# Side-chain replacements in a minibinder against a *Histomonas meleagridis* protein

The target was a nuclear transport factor 2 family protein from *Histomonas meleagridis*.

Target sequence: MEAKQDEAAVAKFYDEMYQHMINKDMNALSNMMTDNFYLIHLTGKKELKNEFLQSIENGSLNYYSYSDTDLSVTVNGEKATLTGKSIVSAAVYGGEKKPWKLQLDIDLEKINGQWLMTTMHGSIFE

The starting design was an 80-residue minibinder: MPSYEERIQRAINELIEAFARLAKSNGGEGADEFLEEFIQALRAGDTPKAEEYIQKVKNEKIRRVFEKALERMEALKAAQ

Predicted complex (target, then binder):
């Protein structure tokens, strides 16, 4: 029962995360992350929480929409993993806006009743 | 007919996609730390700076991707 509710909450987290990235709502996106959050970008670059937020805010990473999601969620107590494969309309490092086949592998922890992401790893799927 | 800016942006996308596929298979081997700066040098037409970044790339396949990107950017500039 509680695990099924947690799975639904984690699945909803994925959509909310993308909406904040698309709308550049950096305060809301920051509130979805632990203080020690880091990202491994699809290029392999490690970005700390503030570096990732800044990369969206300054336009190094621009997100426009996402669709066609294949989502896998695993919950184990207060920890969860999420793998999302989506077609993401984005522009990276001043490149042309295009659809990317983007896989996100996200680790989460439930802290004070709220799911927060602790790490995110981006890659291209086939 | 794509504009010069559009051709530049497509060249950037091809570089990023090629790099990301190699990074998934072989790791970025440190080049990920300066990929964005390399792209900035390419857009600025700063060939000496772009070549400095290429010299930092130790993996031969990744270096070839950077070299191809520079060649393409130079060809686009020359066709202007």
């Amino acid at each position: 029962m509680e695990a099924k509710q947690d799975e639904a909450a984690v699945a909803k987290f994925y959509d909310e995360m993308y909406q904040h990235m698309i709308n550049k709502d950096m305060n809301a996106l920051s509130n979805m992350m632990t203080d020690n959050f880091y990202l491994i970008h699809l290029t392999g670059k490690k970005e700390l929480k503030n570096e990732f937020l800044q990369s969206i805010e300054n336009g190094s990473l621009n997100y426009y929409s996402y669709s066609d999601t294949d989502l896998s969620v695993t919950v184990n107590g207060e920890k969860a993993t999420l793998t999302g494969k989506s077609i993401v309309s984005a522009a990276v490092y001043g490149g042309e806006k295009k659809p990317w086949k983007l896989q996100l592998d996200i680790d989460l922890e439930k802290i004070n009743g709220q799911w927060l992401m602790t790490t995110m790893h981006g890659s291209i799927f086939e | 007919m794509p504009s010069y800016e559009e051709r530049i942006q497509r060249a950037i996308n091809e570089l990023i996609e090629a790099f990301a596929r190699l990074a998934k298979s072989n790791g970025g081997e440190g080049a990920d730390e300066f990929l964005e700066e390399f792209i900035q040098a390419l857009r600025a037409g700063d060939t000496p700076k772009a070549e400095e970044y290429i010299q930092k790339v130790k993996n031969e396949k990744i270096r070839r991707v950077f070299e191809k990107a520079l060649e393409r950017m130079e060809a686009l500039k020359a066709a202007q």

The site spanned strands and loops of the target, comprising Leu42 to Lys46, Ser60, Val92 to Glu96, Lys98, Trp100, Ile124 and Glu126. The binder met this surface with its first two helices. All structures and binding effects described here were computed, and none was measured. Each variant was made from the best design so far, called the template, and compared with it.

## 1. I16V/K24E/D32A/I39V

In the binder's first helix, Ile16 lay against target Val92, Tyr93 and Trp100, and Lys24 hydrogen-bonded to the backbone of target Ile124. In its second, Asp32 touched target Gly44 and Lys45, and Ile39 touched target Tyr93. Predicted affinity rose, and the variant became the template. Ala32 added contact with target Thr43, whereas Val16, Glu24 and Val39 only grazed the target. A methyl group may suit position 32 better than a carboxylate, although no replacement was tested separately.

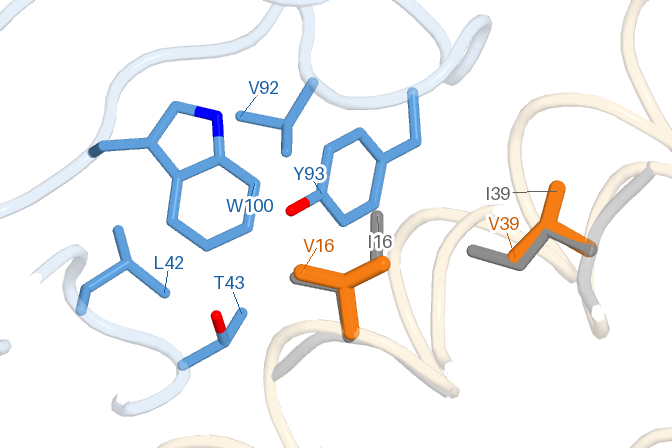
I16V and I39V near target Leu42, Thr43, Val92, Tyr93 and Trp100, with old side chains gray, new ones orange and target residues blue. In every panel, a dashed line is a polar contact in that particular model; the description keeps to bonds found in a majority of the models.

## 2. E17D

Binder Glu17, in the first helix, formed a salt bridge with target Lys98 and rested against Trp100. With aspartate there, the modelled interaction got weaker. The tryptophan contact survived but the bridge did not, suggesting that the same charge, on a side chain one methylene shorter, could not reach the lysine.

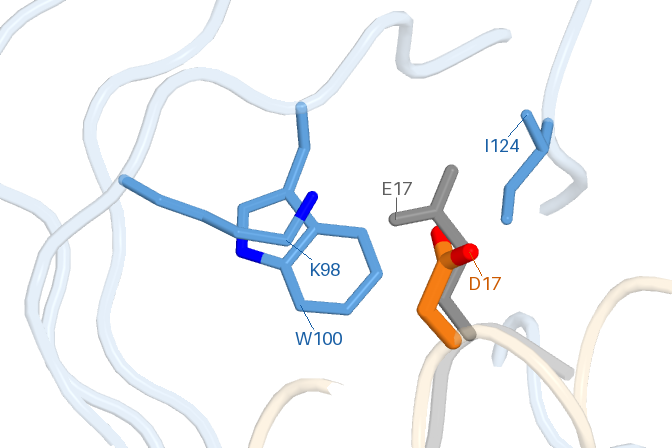
E17D beside target Lys98, Trp100 and Ile124.

## 3. R10N

Earlier in that helix, binder Arg10 lay against target Glu96 in a salt bridge. Its replacement by asparagine was predicted to diminish binding greatly. Asn10 made no lasting contact, binder Gln9 lost its backbone hydrogen bond to Glu96, and binder Ile12 parted from target Gly94. The long, positive arginine probably helped hold this whole stretch against the target loop.

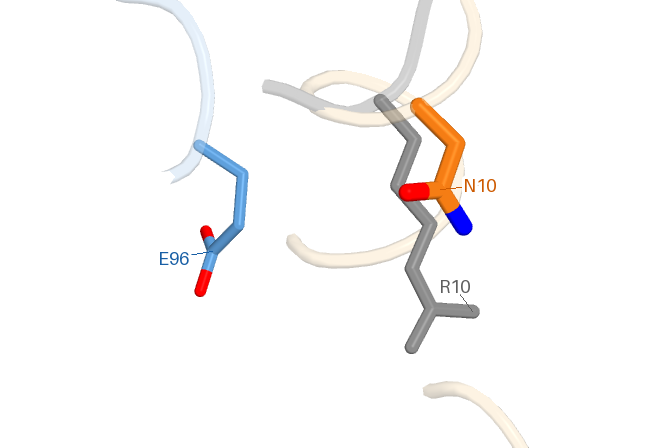
R10N beside target Glu96.

## 4. I12E/N13L/A23V/E36Q

Binder Ile12 covered target Gly94 and Gly95, while binder Asn13 touched target Gly95, Glu96 and Lys98 and hydrogen-bonded to the Glu96 backbone. Binder Ala23 brushed target Thr43, and binder Glu36 hydrogen-bonded to target Ser60 and leaned on Tyr93. The variant came out far behind in the prediction and could not be placed reliably on the target. A new charge against the glycines and the loss of asparagine's polar side chain were plausible causes, but neither was isolated.

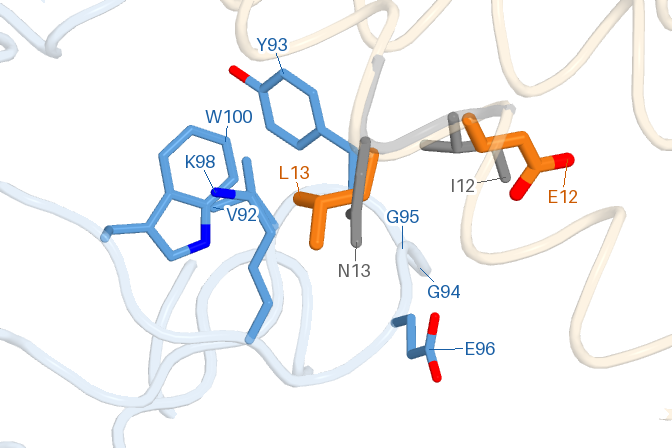
N13L and I12E, laid onto the template's pose, near target Val92 to Glu96, Lys98 and Trp100.

## 5. R21G

Arg21, in the binder's first helix, touched target Ile124 and formed a salt bridge with Glu126. Predicted affinity fell when glycine took its place. Gly21 had no persistent contact with the target, so the missing charge pair was a likely cause, perhaps compounded by glycine's tendency to loosen helices.

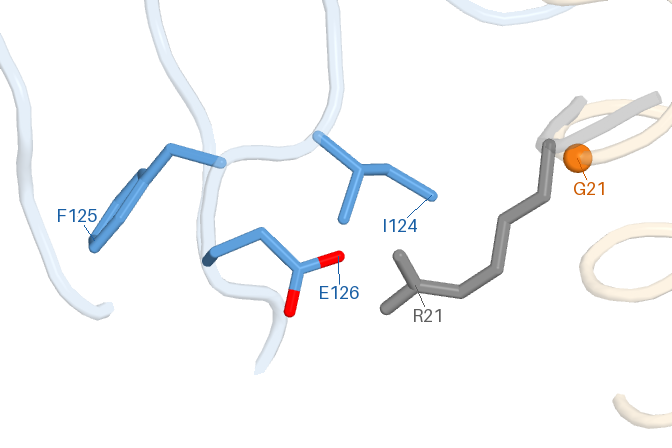
R21G beside target Ile124, Phe125 and Glu126.

## 6. V16R/F19P/A20I/E36D

Binder Val16 sat loosely among target Leu42, Thr43, Val92, Tyr93 and Trp100. Binder Phe19 and Ala20 met target Thr43 and Leu42, respectively, and binder Glu36 engaged target Ser60 and Tyr93. The modelled interaction got much weaker, and no dependable bound arrangement emerged. Proline may have disrupted the first helix, and arginine may have been hard to accommodate in a largely nonpolar patch, but the individual effects remained unknown.

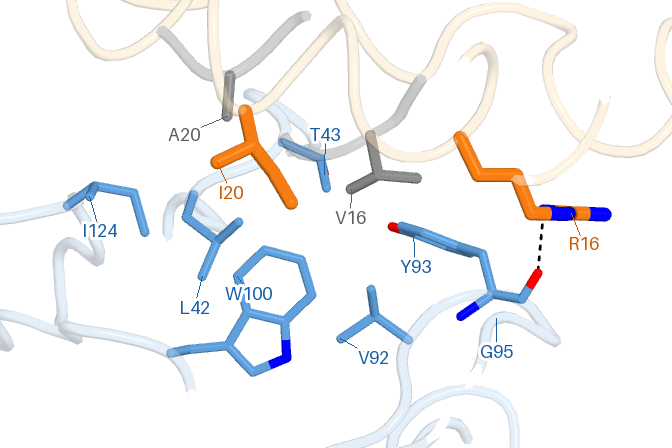
V16R and A20I among target Leu42, Thr43, Val92, Tyr93, Gly95, Trp100 and Ile124.

## 7. I12V/A32V

This variant shortened binder Ile12, which lay over target Gly94 and Gly95, and enlarged binder Ala32, which faced target Thr43, Gly44 and Lys45. Predicted affinity fell sharply. Val12 retained only Gly95, Val32 kept alanine's partners, and binder Arg43 gained a hydrogen bond to the Gly94 backbone. Poorer coverage of the loop or valine's modest helix propensity could have been responsible.

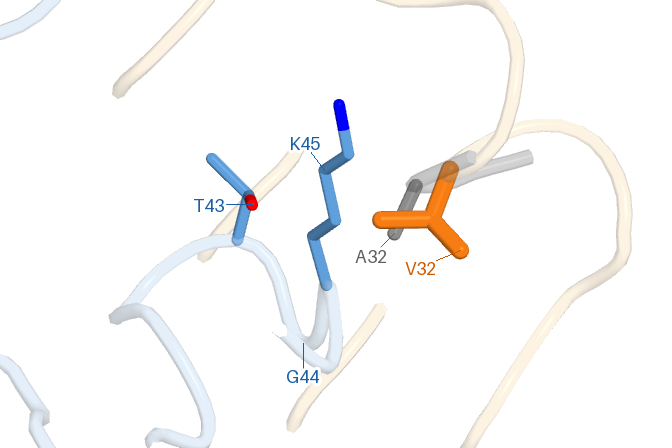
A32V facing target Thr43, Gly44 and Lys45.

## 8. F19W

Binder Phe19, which rested on target Thr43, was replaced by tryptophan. The variant finished far behind the template in the prediction. Its placement was too uncertain for contacts to explain the result, though the larger indole ring may not have fitted where the phenyl ring did.

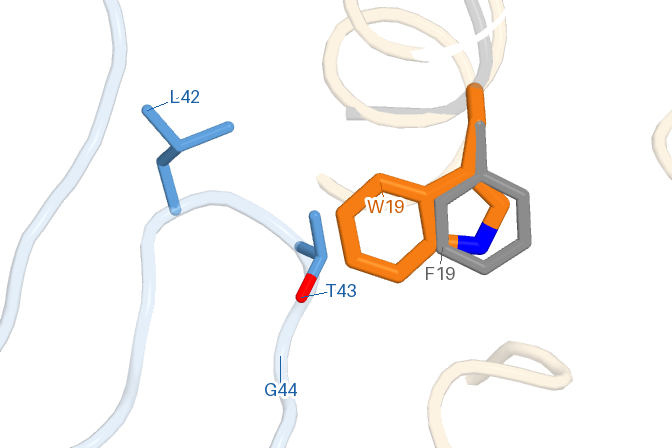
F19W, laid onto the template's pose, near target Leu42, Thr43 and Gly44.

## 9. A32N

Asparagine replaced binder Ala32 opposite target Thr43, Gly44 and Lys45. This was predicted to diminish binding substantially. Asn32 still touched Gly44 and Lys45 and even hydrogen-bonded to the Gly44 backbone, but it no longer met Thr43. The new bond may not have repaid the cost of stripping water from a polar amide.

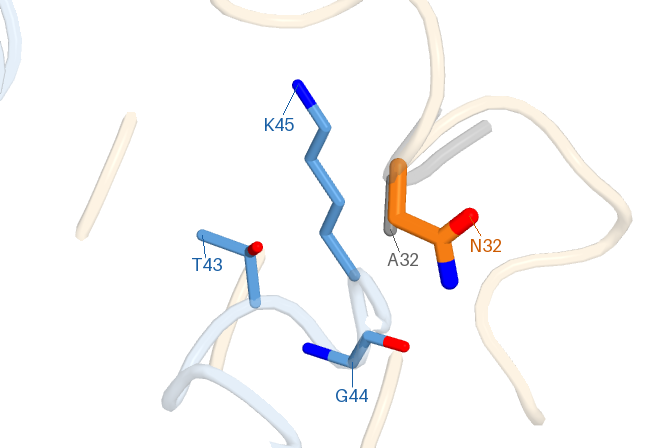
A32N facing target Thr43, Gly44 and Lys45.

## 10. A23V/E36D

Binder Ala23 made only glancing contact with target Thr43, while Glu36, in the second helix, reached target Ser60 and Tyr93. With both replaced, the modelled interaction became far weaker. Val23 pressed more fully against Thr43, and Asp36 kept Tyr93 but lost the hydrogen bond to Ser60. The shorter acid probably lacked the reach, although crowding by valine could also have contributed.

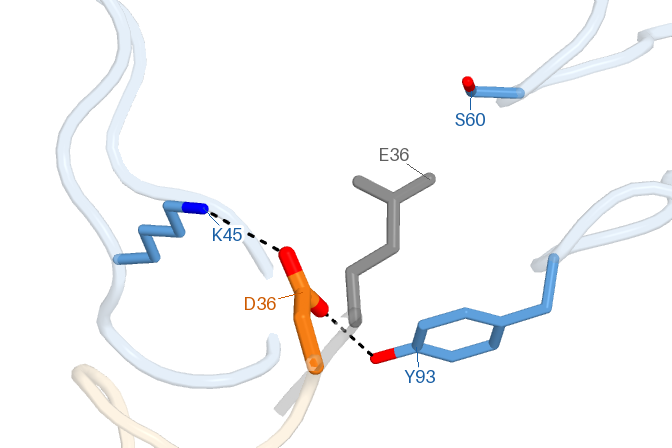
E36D near target Lys45, Ser60 and Tyr93.

## 11. Q9K

Gln9, in the binder's first helix, lay along target Gly95 and Glu96 and shared a backbone-to-backbone hydrogen bond with the latter. Lysine was predicted to boost binding, and Q9K was carried into the template. The contacts were unchanged and so did not explain the gain. Longer-range attraction between lysine and the acidic Glu96 was one possibility.

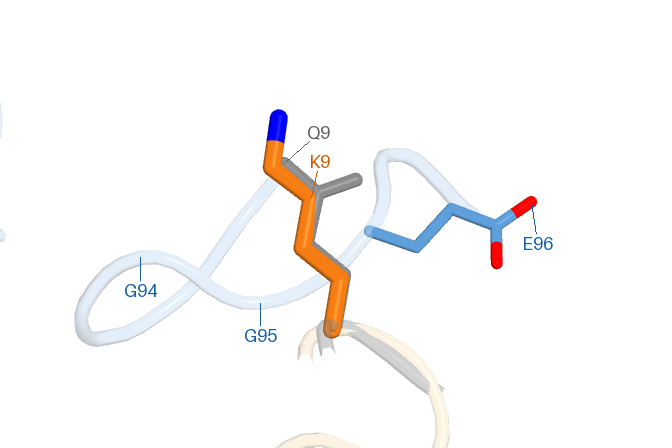
Q9K alongside target Gly94, Gly95 and Glu96.

## 12. K9S

Binder Lys9, with those same contacts to target Gly95 and Glu96, was next replaced by serine. Predicted affinity fell. Ser9 touched both residues but lacked the backbone hydrogen bond, and a bond from binder Glu33 to the backbone of target Lys46 also disappeared. Long, helix-favoring side chains such as glutamine and lysine may have positioned the main chain better.

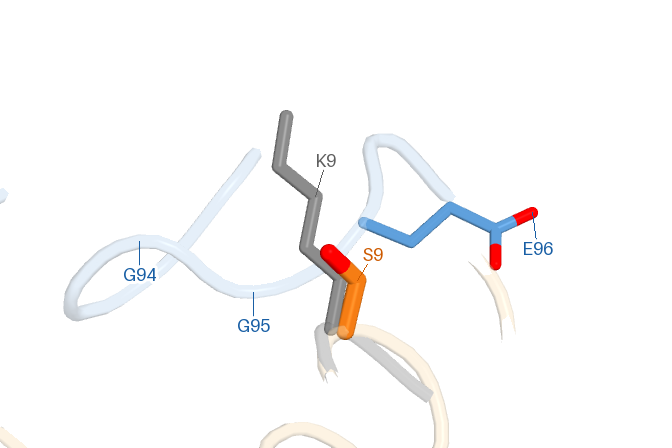
K9S alongside target Gly94, Gly95 and Glu96.

## 13. E6I/A32Y

Glu6, near the start of the binder's first helix, skimmed target Glu96, and binder Ala32 now touched target Gly44 and Lys45. The variant came out behind in the prediction. Both new residues kept those partners, but binder Ile12 lost target Gly94 and binder Glu33 lost its bond to target Lys46. Tyrosine may have shifted the helices, yet this variant suffered less than A32N had, so size alone seemed not to govern position 32.

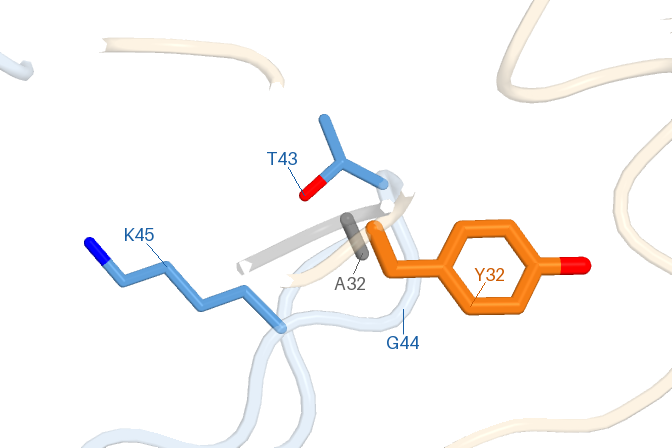
A32Y facing target Thr43, Gly44 and Lys45.

## 14. L35A/E36V

In the binder's second helix, Leu35 spanned target Thr43 and Tyr93, and its neighbor Glu36 contacted target Ser60 and Tyr93. Predicted affinity fell steeply on replacing the pair. Ala35 made no sustained contact, Val36 touched target Lys45 and Tyr93 without bonding to Ser60, and the bond from binder Glu33 was again lost. Losses of both nonpolar contact and hydrogen bonding probably mattered, in unknown proportions.

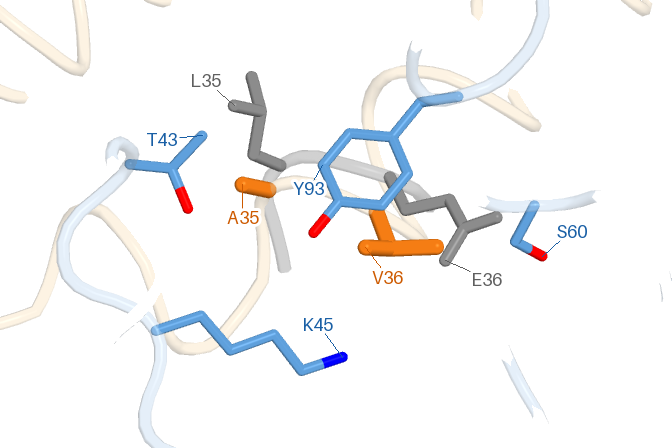
E36V and L35A near target Thr43, Lys45, Ser60 and Tyr93.

## 15. N13S/E24K

Binder Asn13 touched target Gly95, Glu96 and Lys98 and bonded to the Glu96 backbone, whereas binder Glu24 had no stable partner. The modelled interaction got stronger, and both replacements entered the template. Ser13 preserved the hydrogen bond and the Lys98 contact, and the restored Lys24 regained its bond to the backbone of target Ile124. Either could have supplied the gain. If lysine did, K24E may have been a hidden cost in the first variant.

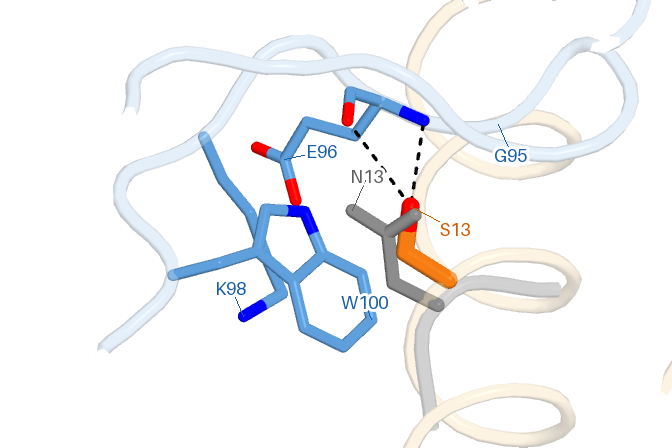
N13S near target Gly95, Glu96, Lys98 and Trp100.

## 16. R10Q/V39L

Binder Arg10 was paired with target Glu96, and binder Val39 only just reached target Tyr93. The replacements were together predicted to diminish binding. Gln10 touched Glu96 without a salt bridge, while Leu39 settled against Tyr93. Binder Glu36 traded its bond to target Ser60 for a salt bridge with Lys45, ending up near the like-charged target Glu47. Binder Ala32 regained target Thr43, but binder Val16 and Glu33 lost target Val92 and Lys46, respectively. Given the result for R10N, the missing positive charge was a likely contributor.

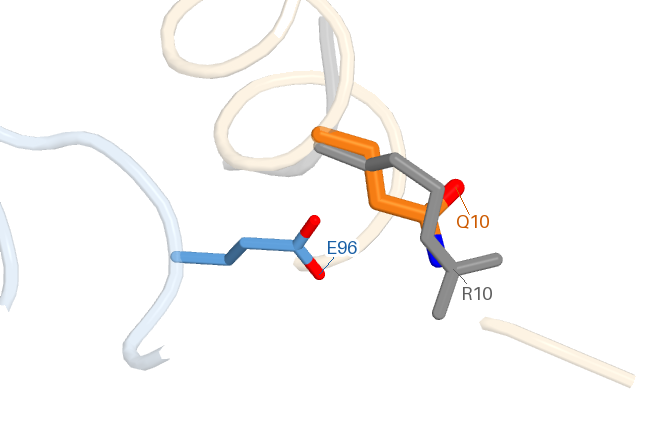
R10Q beside target Glu96.

## The resulting design and the preferences of the site

The best design was variant 15, which carried Q9K/N13S/I16V/D32A/I39V relative to the start. It came out far ahead of the starting design in the prediction, with a confidently modelled interface.

Final sequence: MPSYEERIKRAISELVEAFARLAKSNGGEGAAEFLEEFVQALRAGDTPKAEEYIQKVKNEKIRRVFEKALERMEALKAAQ

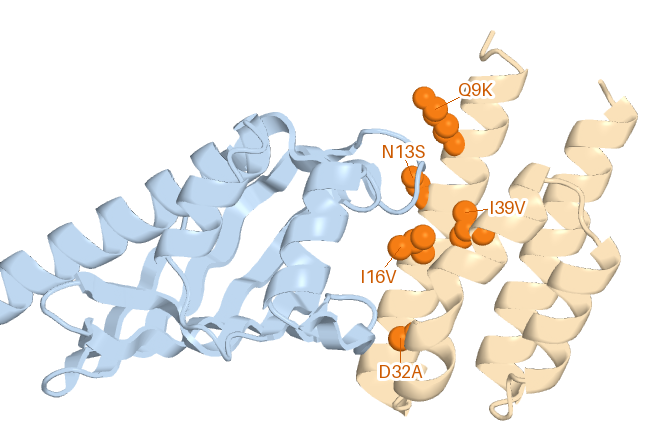
The whole final complex, with the target pale blue, the binder pale orange and side chains that differ from the start as orange spheres.

Along the binder's first helix, the predictions favored long side chains that complemented the target's charges: Lys9 and Arg10 near target Glu96, Glu17 opposite target Lys98, and Arg21 opposite target Glu126. Single replacements supported each of these, as well as Phe19 against target Thr43. Support for binder Ile12 over the target's loop glycines, a compact nonpolar residue at 16, and the hydrogen-bond donors Ser13 and Lys24 came only from combined replacements.

On the second helix, the predictions favored alanine at 32, against the target's Gly44 strand. More tentatively, they favored leucine at 35, between target Thr43 and Tyr93, and glutamate at 36, within reach of target Ser60. Binder Glu33 and Arg43 also bonded to the target backbone but were never varied.

The predictions argued against shortening or neutralizing the salt-bridging residues, enlarging the ring at 19 and, less directly, placing glycine or proline within the first helix. An added contact did not guarantee higher predicted affinity, since variants that gained a hydrogen bond or a salt bridge could still come out behind.